# Side Chains at an Interface: A Minibinder Against a Kribbella Protein

The target is a DUF3885 domain-containing protein from Kribbella, and the binder is a 63-residue minibinder.

Target sequence: MRGGWLRVRGLTGDFRRAEDSERARRFSAEWERVWPGCQPMVESFRGWERFYSLPRGKRYADTAEEYDEIVRRHRAVLEAVSGGLRSEQLVVIGRDYGPRDLATGWTRRYLPGAWPWRRWFGGESWSFFWVKSGLTDAELDRLLVATADDQTDLIVVGPGLGWIYAPYDGGGDVLAPDQDVLRERFSEWLPD

Starting binder sequence: MRDRWRIRQRTFFVPVSDDDDVTDKRTDMRVDDDIRIIIRRRRYRDRRGRRYLLIKIRVYERV

Predicted complex (target, then binder):
């Protein structure tokens, strides 16, 4: 992790134009049908299943082998919750934070080509949500490595939006109809 | 029954003065088996040199 000052990005016009976008309106309608009244963020939901990304809940990787294990665990859970979807079929929703027209900029770096979906004011700061699908395996691996280094804030969904995976540094959170099966399958990775 | 979680989060993006000696910081506190609090502080600046902190407070609560 570099210790210097990170750069915010300007958002002038991006999300104003998105509010008029047919793509954004269609995605919003689909999202609201599946998750009425929810924003695409972990604090909108309850009942998460939580898995560690390294043995004994170690948060950060110190070796290449540990980064490989983090990626392997995230991919194993994603494969199970999605029923085997390819990386290109996954939908990533990235979250930047900021004041009104500025935001954190990690989505530009790790989700190139992501389109602006919506913004939301949570009372203390704005959230800006970007959507990216069609990730290659390499792009997904890079994103998961960045996540292991606390460089991202995102959720992953499938085309039907019926499950959510939220990877983070130290683990991943799952909301899915078959969580009991996932809990049993990945029982060695549970907190305790 | 006891292996499910609720996640709460508050996020502040606040300006800081040039006089502030601020650093990135992460606090990870396990209050007990059922509650964990993570506080993240990250430094940002804009192209004009104005400075900000992102403060993210996340609480995991076993339900």
């Amino acid at each position: 992790m570099r210790g210097g000052w990170l750069r915010v990005r300007g958002l002038t016009g991006d999300f104003r134009r998105a509010e008029d976008s047919e793509r954004a309106r269609r995605f919003s309608a689909e999202w609201e049908r599946v998750w009425p009244g929810c924003q695409p963020m972990v604090e909108s939901f309850r009942g998460w299943e939580r898995f560690y990304s390294l043995p004994r809940g170690k948060r950060y990787a110190d070796t290449a082998e540990e980064y490989d294990e983090i990626v392997r665990r995230h991919r194993a859970v994603l494969e199970a919750v999605s029923g085997g979807l390819r990386s290109e079929q996954l939908v990533v929703i990235g979250r930047d934070y900021g004041p009104r027209d500025l935001a954190t900029g990690w989505t530009r770096r790790y989700l190139p080509g992501a389109w602006p979906w919506r913004r939301w004011f949570g009372g203390e700061s704005w959230s800006f949500f970007w959507v990216k699908s069609g990730l290659t395996d390499a792009e997904l691996d890079r994103l998961l490595v960045a996540t292991a280094d606390d460089q991202t804030d995102l959720i992953v969904v499938g085309p039907g939006l019926g499950w959510i995976y939220a990877p983070y540094d130290g683990g991943g959170d799952v909301l899915a109809p078959d969580q009991d099966v996932l809990r049993e399958r990945f029982s060695e990775w549970l907190p305790d | 029954m006891r292996d499910r979680w609720r996640i709460r989060q508050r996020t502040f993006f606040v300006p800081v003065s040039d006089d502030d000696d601020v650093t990135d910081k992460r606090t990870d506190m396990r209050v007990d088996d059922d509650i964990r609090i993570i506080i993240r502080r990250r430094r940002y600046r804009d192209r004009r040199g104005r400075r900000y902190l992102l403060i993210k407070i996340r609480v995991y609560e076993r339900v």

Structures and binding outcomes alike are computed from models, and no experiment has tested them.

1. Binder residue Ile7 sits on strand 1, facing the target. What happens when I7Y gives it a larger ring with a hydroxyl? The mutant comes out far behind in the prediction, so the incumbent, here the starting design, keeps Ile7. Ile7 packs against the target's Val42, Trp48 and Asp173. Tyr7 keeps those neighbors, adds Glu43, and hydrogen-bonds to the target's Arg50 and Asp173. More contacts do not mean a better score here; perhaps the hydroxyl is costly in a largely nonpolar spot.

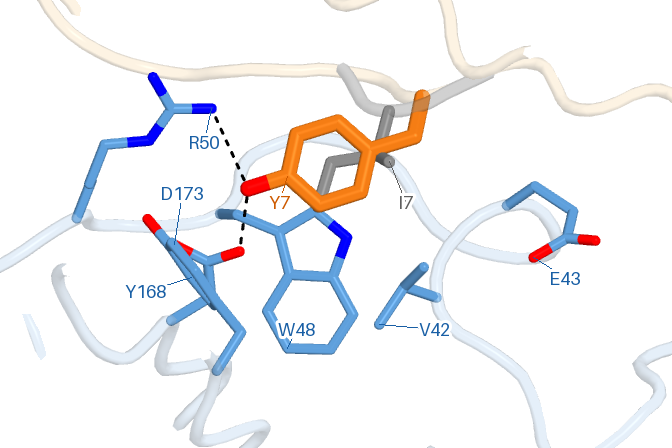
I7Y in close-up, with the old side chain gray, the new one orange, and the target's Val42, Glu43, Trp48, Arg50, Tyr168 and Asp173 blue. Only one of the repeated predictions is pictured each time, with dashes for its possible hydrogen bonds; the discussion ignores those that don't recur across predictions.

2. On strand 3 of the binder, Arg42 lies near an acidic target residue. Can a neutral aromatic take its place, as in R42Y? The two designs come out level in the prediction, and the incumbent stays. Arg42 forms a salt bridge with the target's Asp150, hydrogen-bonds to that residue's backbone, and touches Met1. Tyr42 gives up the charge pairing but still packs against Asp150 and hydrogen-bonds to it. That substitute contact may be enough to offset the loss.

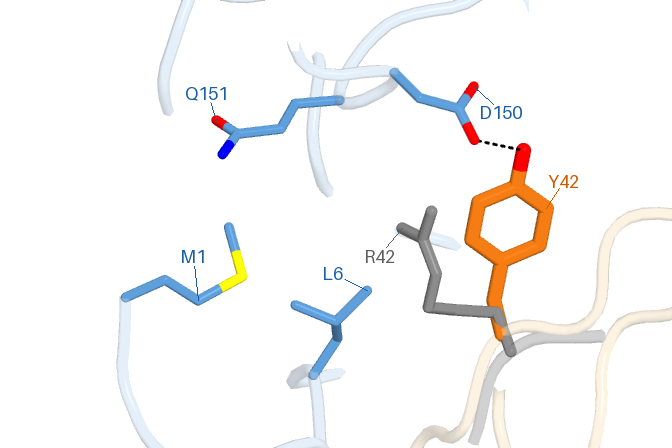
R42Y beside the target's Met1, Leu6, Asp150 and Gln151.

3. Also on binder strand 3, Arg45 lies close to an arginine of the target. What does reversing its charge with R45E do? Very little: the mutant is neither superior nor inferior by the score, and Arg45 remains. Arg45 has the target's Arg7 nearby, a like charge, while Glu45 forms a salt bridge with it. Packing against the target's Trp5 and the backbone pairing with Leu6 and Val8 persist in both. The shared backbone pairing may matter more here than the side chain's charge.

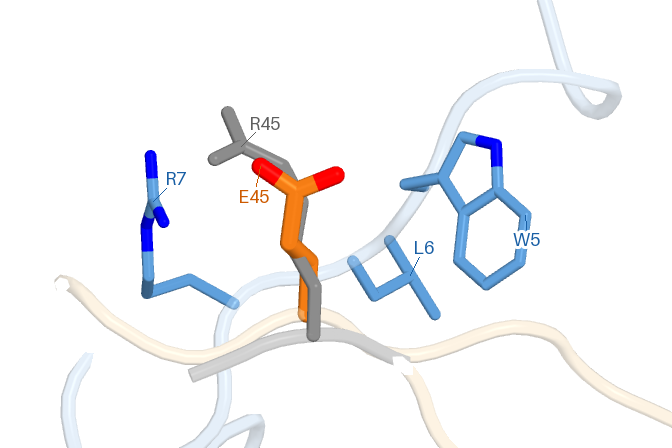
R45E beside the target's Trp5, Leu6 and Arg7.

4. Tyr52 is on strand 4 of the binder. Does a flexible, nonaromatic side chain serve as well, in Y52M? No, the mutant comes out behind in the prediction, and Tyr52 is kept. The tyrosine packs against the target's Leu102, whereas Met52 loses that contact and only grazes Trp5. Contacts on binder strand 1 shift too: Gln9 no longer packs against Glu43, nor Phe12 against Glu124. The lost aromatic packing is a likely part of the cause, though not a proven one.

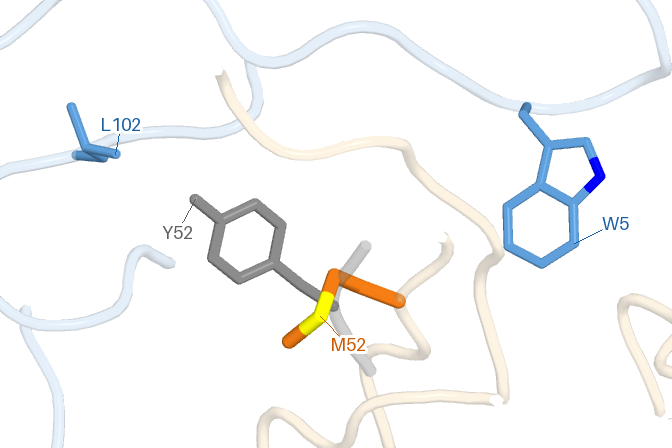
Y52M beside the target's Trp5 and Leu102.

5. Near the binder's C-terminal end, strand 4 carries Arg62. What if R62N makes this side chain shorter and neutral? The mutant is far inferior by the score, and the incumbent is unchanged. Arg62 forms a salt bridge with the target's Asp192; Asn62 has no lasting contact with the target at all. A new hydrogen bond from the binder's Tyr60 to Asp173 does not make up the difference. The simplest inference is that asparagine lacks both the reach and the positive charge to hold this aspartate.

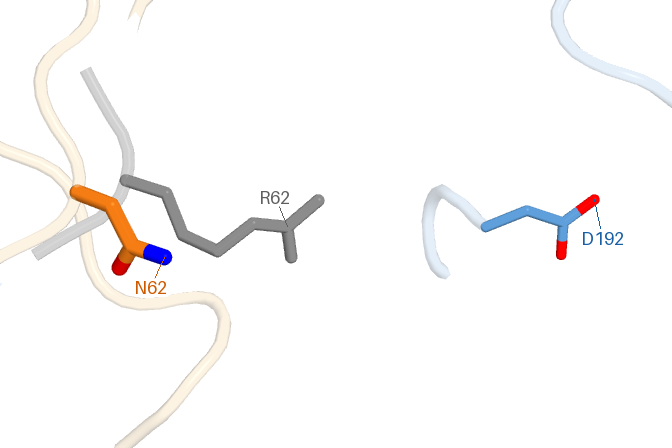
R62N beside the target's Asp192.

6. Binder position 45 comes up again, this time with R45Q, which removes the charge but keeps a polar side chain. Does neutrality change anything? The mutant ties with the incumbent in the prediction, so Arg45 stays. Gln45 still packs against the target's Trp5 and keeps the backbone hydrogen bonds to Leu6 and Val8. Only the like-charge proximity to Arg7 disappears. Positive, negative and neutral side chains all score alike here, which suggests that charge at this position carries little weight.

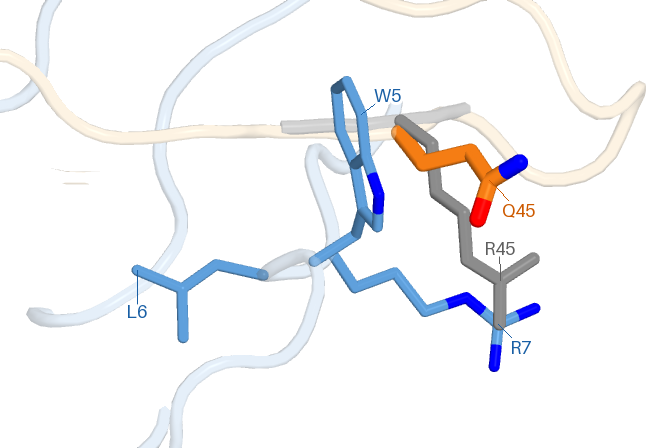
R45Q beside the target's Trp5, Leu6 and Arg7.

7. Arg40, on strand 3 of the binder, faces a mixed patch of charges on the target. How does R40E, a full charge reversal, fare? It comes out far behind in the prediction, and Arg40 is retained. Arg40 forms salt bridges with the target's Asp150 and Asp169, despite having Arg59 nearby. For the mutant, the model gives no placement reliable enough to read new contacts from. A negative side chain facing two aspartates would be expected to repel them, which fits the drop.

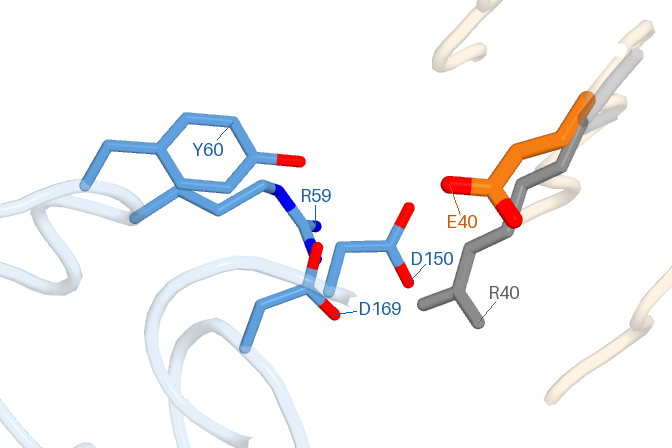
R40E, with the mutant laid onto the earlier design's pose, beside the target's Arg59, Tyr60, Asp150 and Asp169.

8. Phe13 lies on strand 1 of the binder. What does a single added hydroxyl do, in F13Y? The mutant is far inferior by the score, and Phe13 stays. The phenylalanine packs among the target's Val8, Tyr97, Gly98 and Pro99. The mutant's predicted pose is too uncertain to show what Tyr13 would touch. One plausible reason is that these mostly nonpolar surroundings offer the hydroxyl poor company, but without a dependable pose this remains a guess.

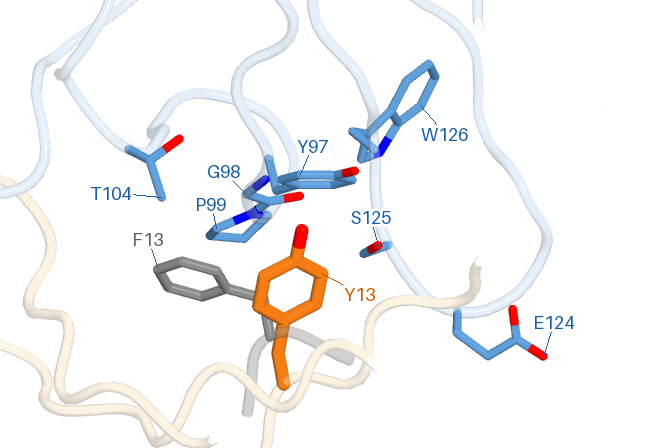
F13Y, with the mutant laid onto the earlier design's pose, beside the target's Tyr97, Gly98, Pro99, Thr104, Glu124, Ser125 and Trp126.

9. Back at binder position 7, I7F brings in an aromatic ring without a hydroxyl. Does it behave like the tyrosine tried there? It does not: this mutant matches the incumbent in the prediction, though Ile7 still stays. Phe7 packs against the same target residues as Ile7, namely Val42, Trp48 and Asp173. Nearby, binder residues Arg2 and Asp3 gain backbone hydrogen bonds to Arg183, while Arg4 and Trp5 lose some contacts. Since a ring alone is tolerated, the hydroxyl is the likelier source of the tyrosine's trouble.

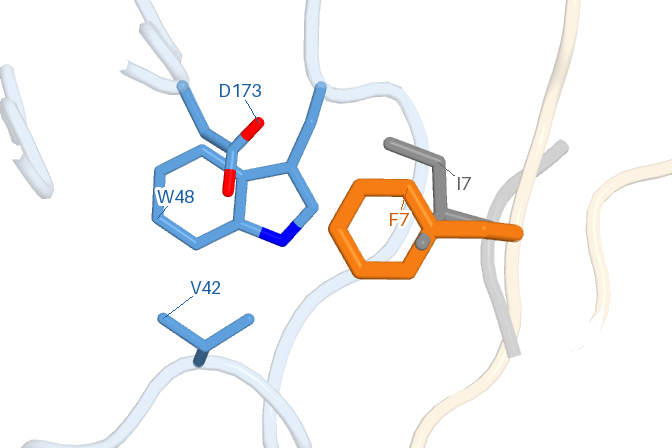
I7F, with the old binder laid onto the new pose, beside the target's Val42, Trp48 and Asp173.

10. Tyr44 is on strand 3 of the binder. What follows when Y44N swaps its ring for a small polar group? The mutant comes out behind in the prediction, and the tyrosine remains. Tyr44 packs against the target's Leu6, Val8 and Thr104, while Asn44 holds on to none of them. The whole pose also shifts, and binder residues Phe12 and Val22 lose their packing against Glu124 and Trp5. Asparagine is probably too small and too polar to fill the space.

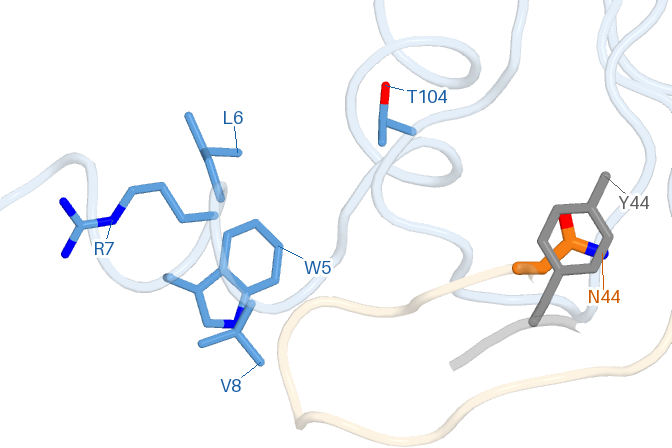
Y44N beside the target's Trp5, Leu6, Arg7, Val8 and Thr104.

11. Does binder position 44 need only a ring, or does the tyrosine's hydroxyl count as well? Y44F puts this to the test, and the mutant is inferior by the score, leaving Tyr44 in place. Yet Phe44 retains the packing against the target's Leu6, Val8 and Thr104 and adds Trp106. The binder's Phe13 even gains a contact with Thr104. The contacts give no explanation for the drop.

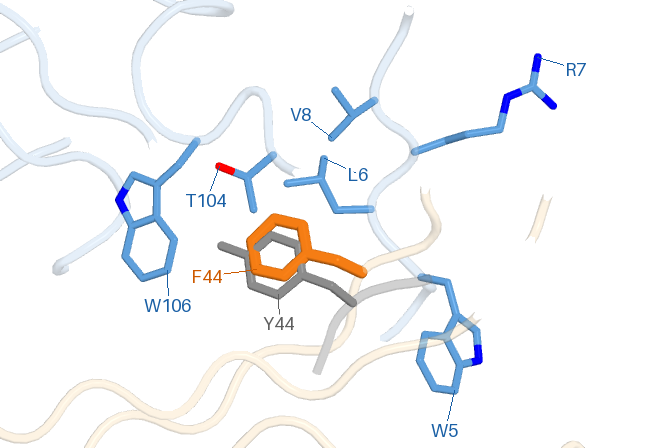
Y44F beside the target's Trp5, Leu6, Arg7, Val8, Thr104 and Trp106.

12. The binder's own Trp5 starts strand 1. Can W5Q replace this large ring with a polar chain? The mutant comes out behind in the prediction, and Trp5 is kept. Trp5 packs against the target's Trp48 and Arg50 and pairs through its backbone with Gly47 and Trp48. Gln5 gains a hydrogen bond to Arg50 but loses the packing on Trp48 and the pairing with Gly47. The binder's Arg4 also loses its salt bridge with Glu49. Less aromatic surface is a reasonable partial explanation.

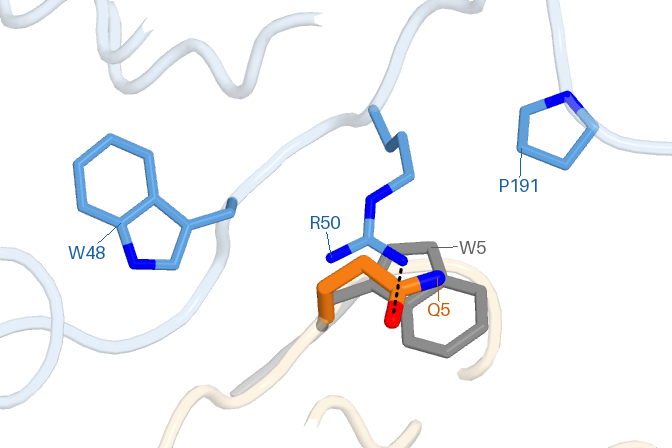
W5Q beside the target's Trp48, Arg50 and Pro191.

13. Asp3 sits in the loop before binder strand 1. What does D3N, a near match in shape without the negative charge, bring? The mutant comes out ahead in the prediction and becomes the new incumbent, so Asn3 is carried forward. Asp3 packs only against the target's Arg183. Asn3 hydrogen-bonds to Glu49 and to the backbone of Arg50, and packs against Glu49, Arg50 and Leu190. A neutral side chain can approach Glu49 without the repulsion an aspartate would meet, which may be why it settles there.

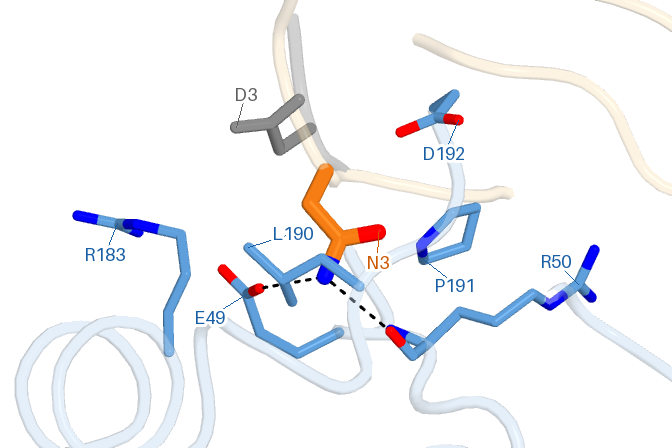
D3N beside the target's Glu49, Arg50, Arg183, Leu190, Pro191 and Asp192.

14. With Asn3 in place, consider Arg36 on strand 3 of the binder, which has a target arginine for a neighbor. What does R36E do? It is superior by the score, and Glu36 joins Asn3 in the incumbent. Arg36 sits close to the target's Arg59, like charge near like. Glu36 forms salt bridges with both Arg50 and Arg59. Swapping repulsion for attraction is the natural inference. Binder residues Ile7, Asp28 and Arg30 also gain packing, while Arg26 loses a hydrogen bond to Tyr60.

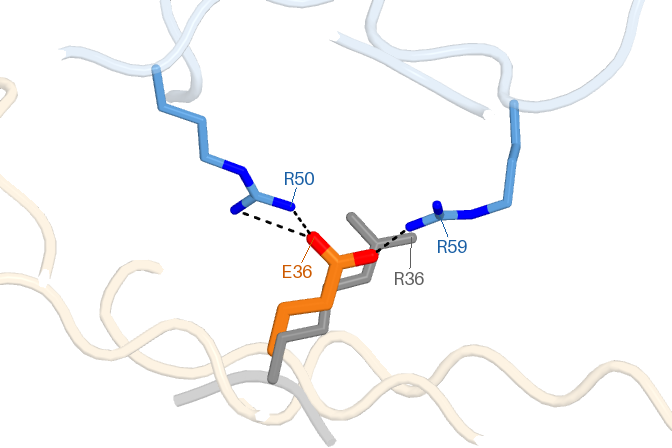
R36E beside the target's Arg50 and Arg59.

15. Binder position 44 returns with the largest ring of all, in Y44W. Is there room for it? The mutant comes out even with the incumbent in the prediction, and Tyr44 stays. Trp44 packs against the target's Leu6 and Thr104, trading Val8 for Pro99. Contacts rearrange nearby, with the binder's Phe13 exchanging Thr104 for Ser125. Tryptophan also lacks the tyrosine's hydroxyl, so a missing hydroxyl cannot by itself explain why phenylalanine fell behind here.

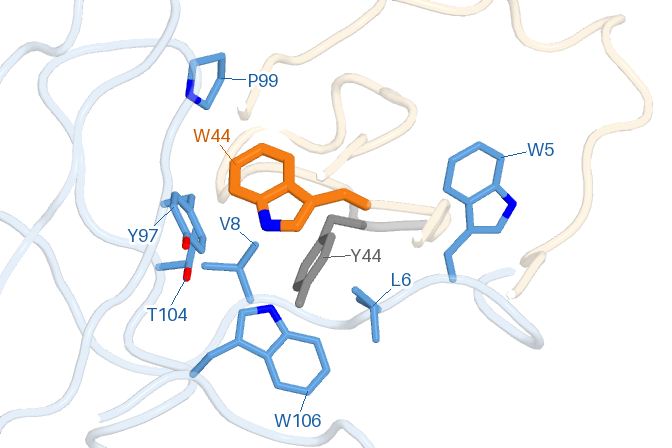
Y44W beside the target's Trp5, Leu6, Val8, Tyr97, Pro99, Thr104 and Trp106.

16. Now that binder position 36 holds a glutamate, what does a greasy side chain do there, in E36I? The mutant is far inferior by the score, and Glu36 remains. Glu36 has its salt bridges with the target's Arg50 and Arg59; Ile36 merely brushes Arg50. Binder residues Asn3, Phe13 and Arg30 each lose a packing contact as well, although Arg4 gains a salt bridge with Glu49. An uncharged, nonpolar side chain offers two arginines little, which probably accounts for much of the loss.

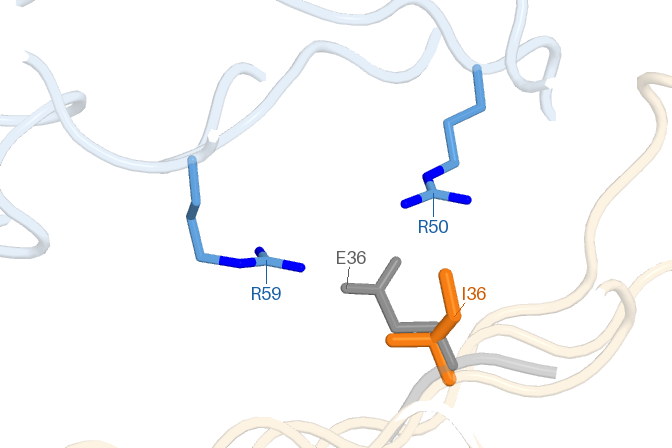
E36I beside the target's Arg50 and Arg59.

17. Arg10, on strand 1 of the binder, pairs with an acidic target residue. Is the pairing essential, or can R10H do without it? The mutant is on a par with the incumbent by the score, so nothing changes. Arg10 packs against the target's Glu124 and forms a salt bridge with it, while His10 makes no stable contact. This salt bridge seems to add little to the prediction, perhaps because the rest of the interface holds without it.

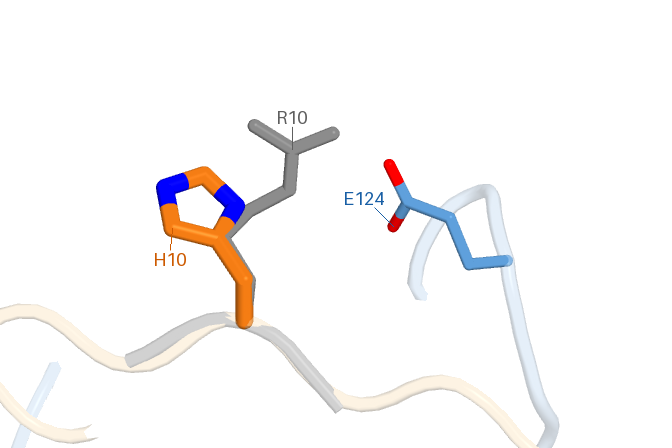
R10H beside the target's Glu124.

18. Arg4 lies in the loop next to Asn3 on the binder. Does it matter if R4M removes its charge? Hardly: the mutant and the incumbent are indistinguishable in the prediction, and Arg4 stays. In the incumbent, Arg4 makes only slight contact with the target's Trp48 and Glu49. Met4 packs against Gly47 instead. One modest contact replaces another, which is consistent with the unchanged result.

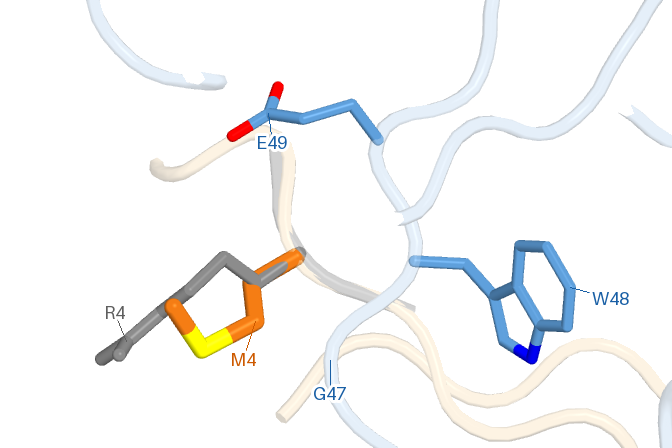
R4M beside the target's Gly47, Trp48 and Glu49.

The best design overall is therefore the starting binder with D3N + R36E, and it comes out far ahead of the start in the prediction.

Final binder sequence: MRNRWRIRQRTFFVPVSDDDDVTDKRTDMRVDDDIEIIIRRRRYRDRRGRRYLLIKIRVYERV

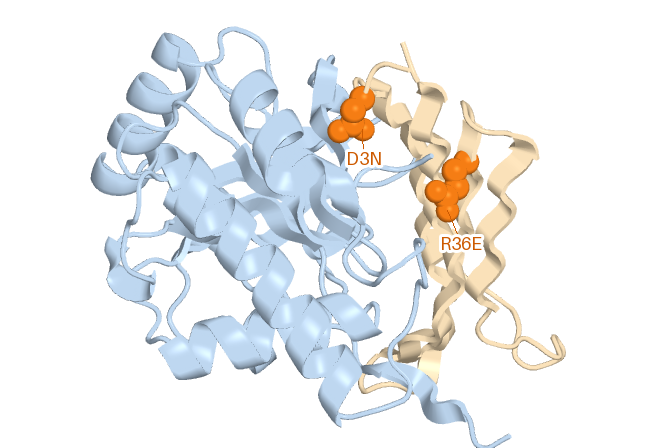
The whole final complex, with the target pale blue, the binder pale orange, and the side chains that differ from the start shown as orange spheres.

What does this target want from a binder? The predictions favor charges matched to their neighbors. Position 36 calls for a negative side chain facing the target's Arg50 and Arg59; arginine is inferior there, and isoleucine far inferior to glutamate. Position 40 favors a positive one facing Asp150 and Asp169, and position 62 an arginine that reaches Asp192. Position 3 does better with neutral, hydrogen-bonding asparagine than with aspartate beside Glu49.

The nonpolar positions need more care. Position 7 accepts isoleucine or phenylalanine but not tyrosine, and position 13 favors phenylalanine over tyrosine. Position 5 prefers tryptophan to glutamine, and position 52 tyrosine to methionine, though other contacts shift in both comparisons. Position 44 takes tyrosine or tryptophan, while asparagine and, for reasons the contacts leave open, phenylalanine fall behind.

Other sites are forgiving: positions 4, 10, 42 and 45 each tolerate the substitutions tried. Things to avoid are negative charge facing the target's aspartates, a hydroxyl added at positions 7 or 13, and the assumption that every new hydrogen bond or salt bridge improves the predicted binding.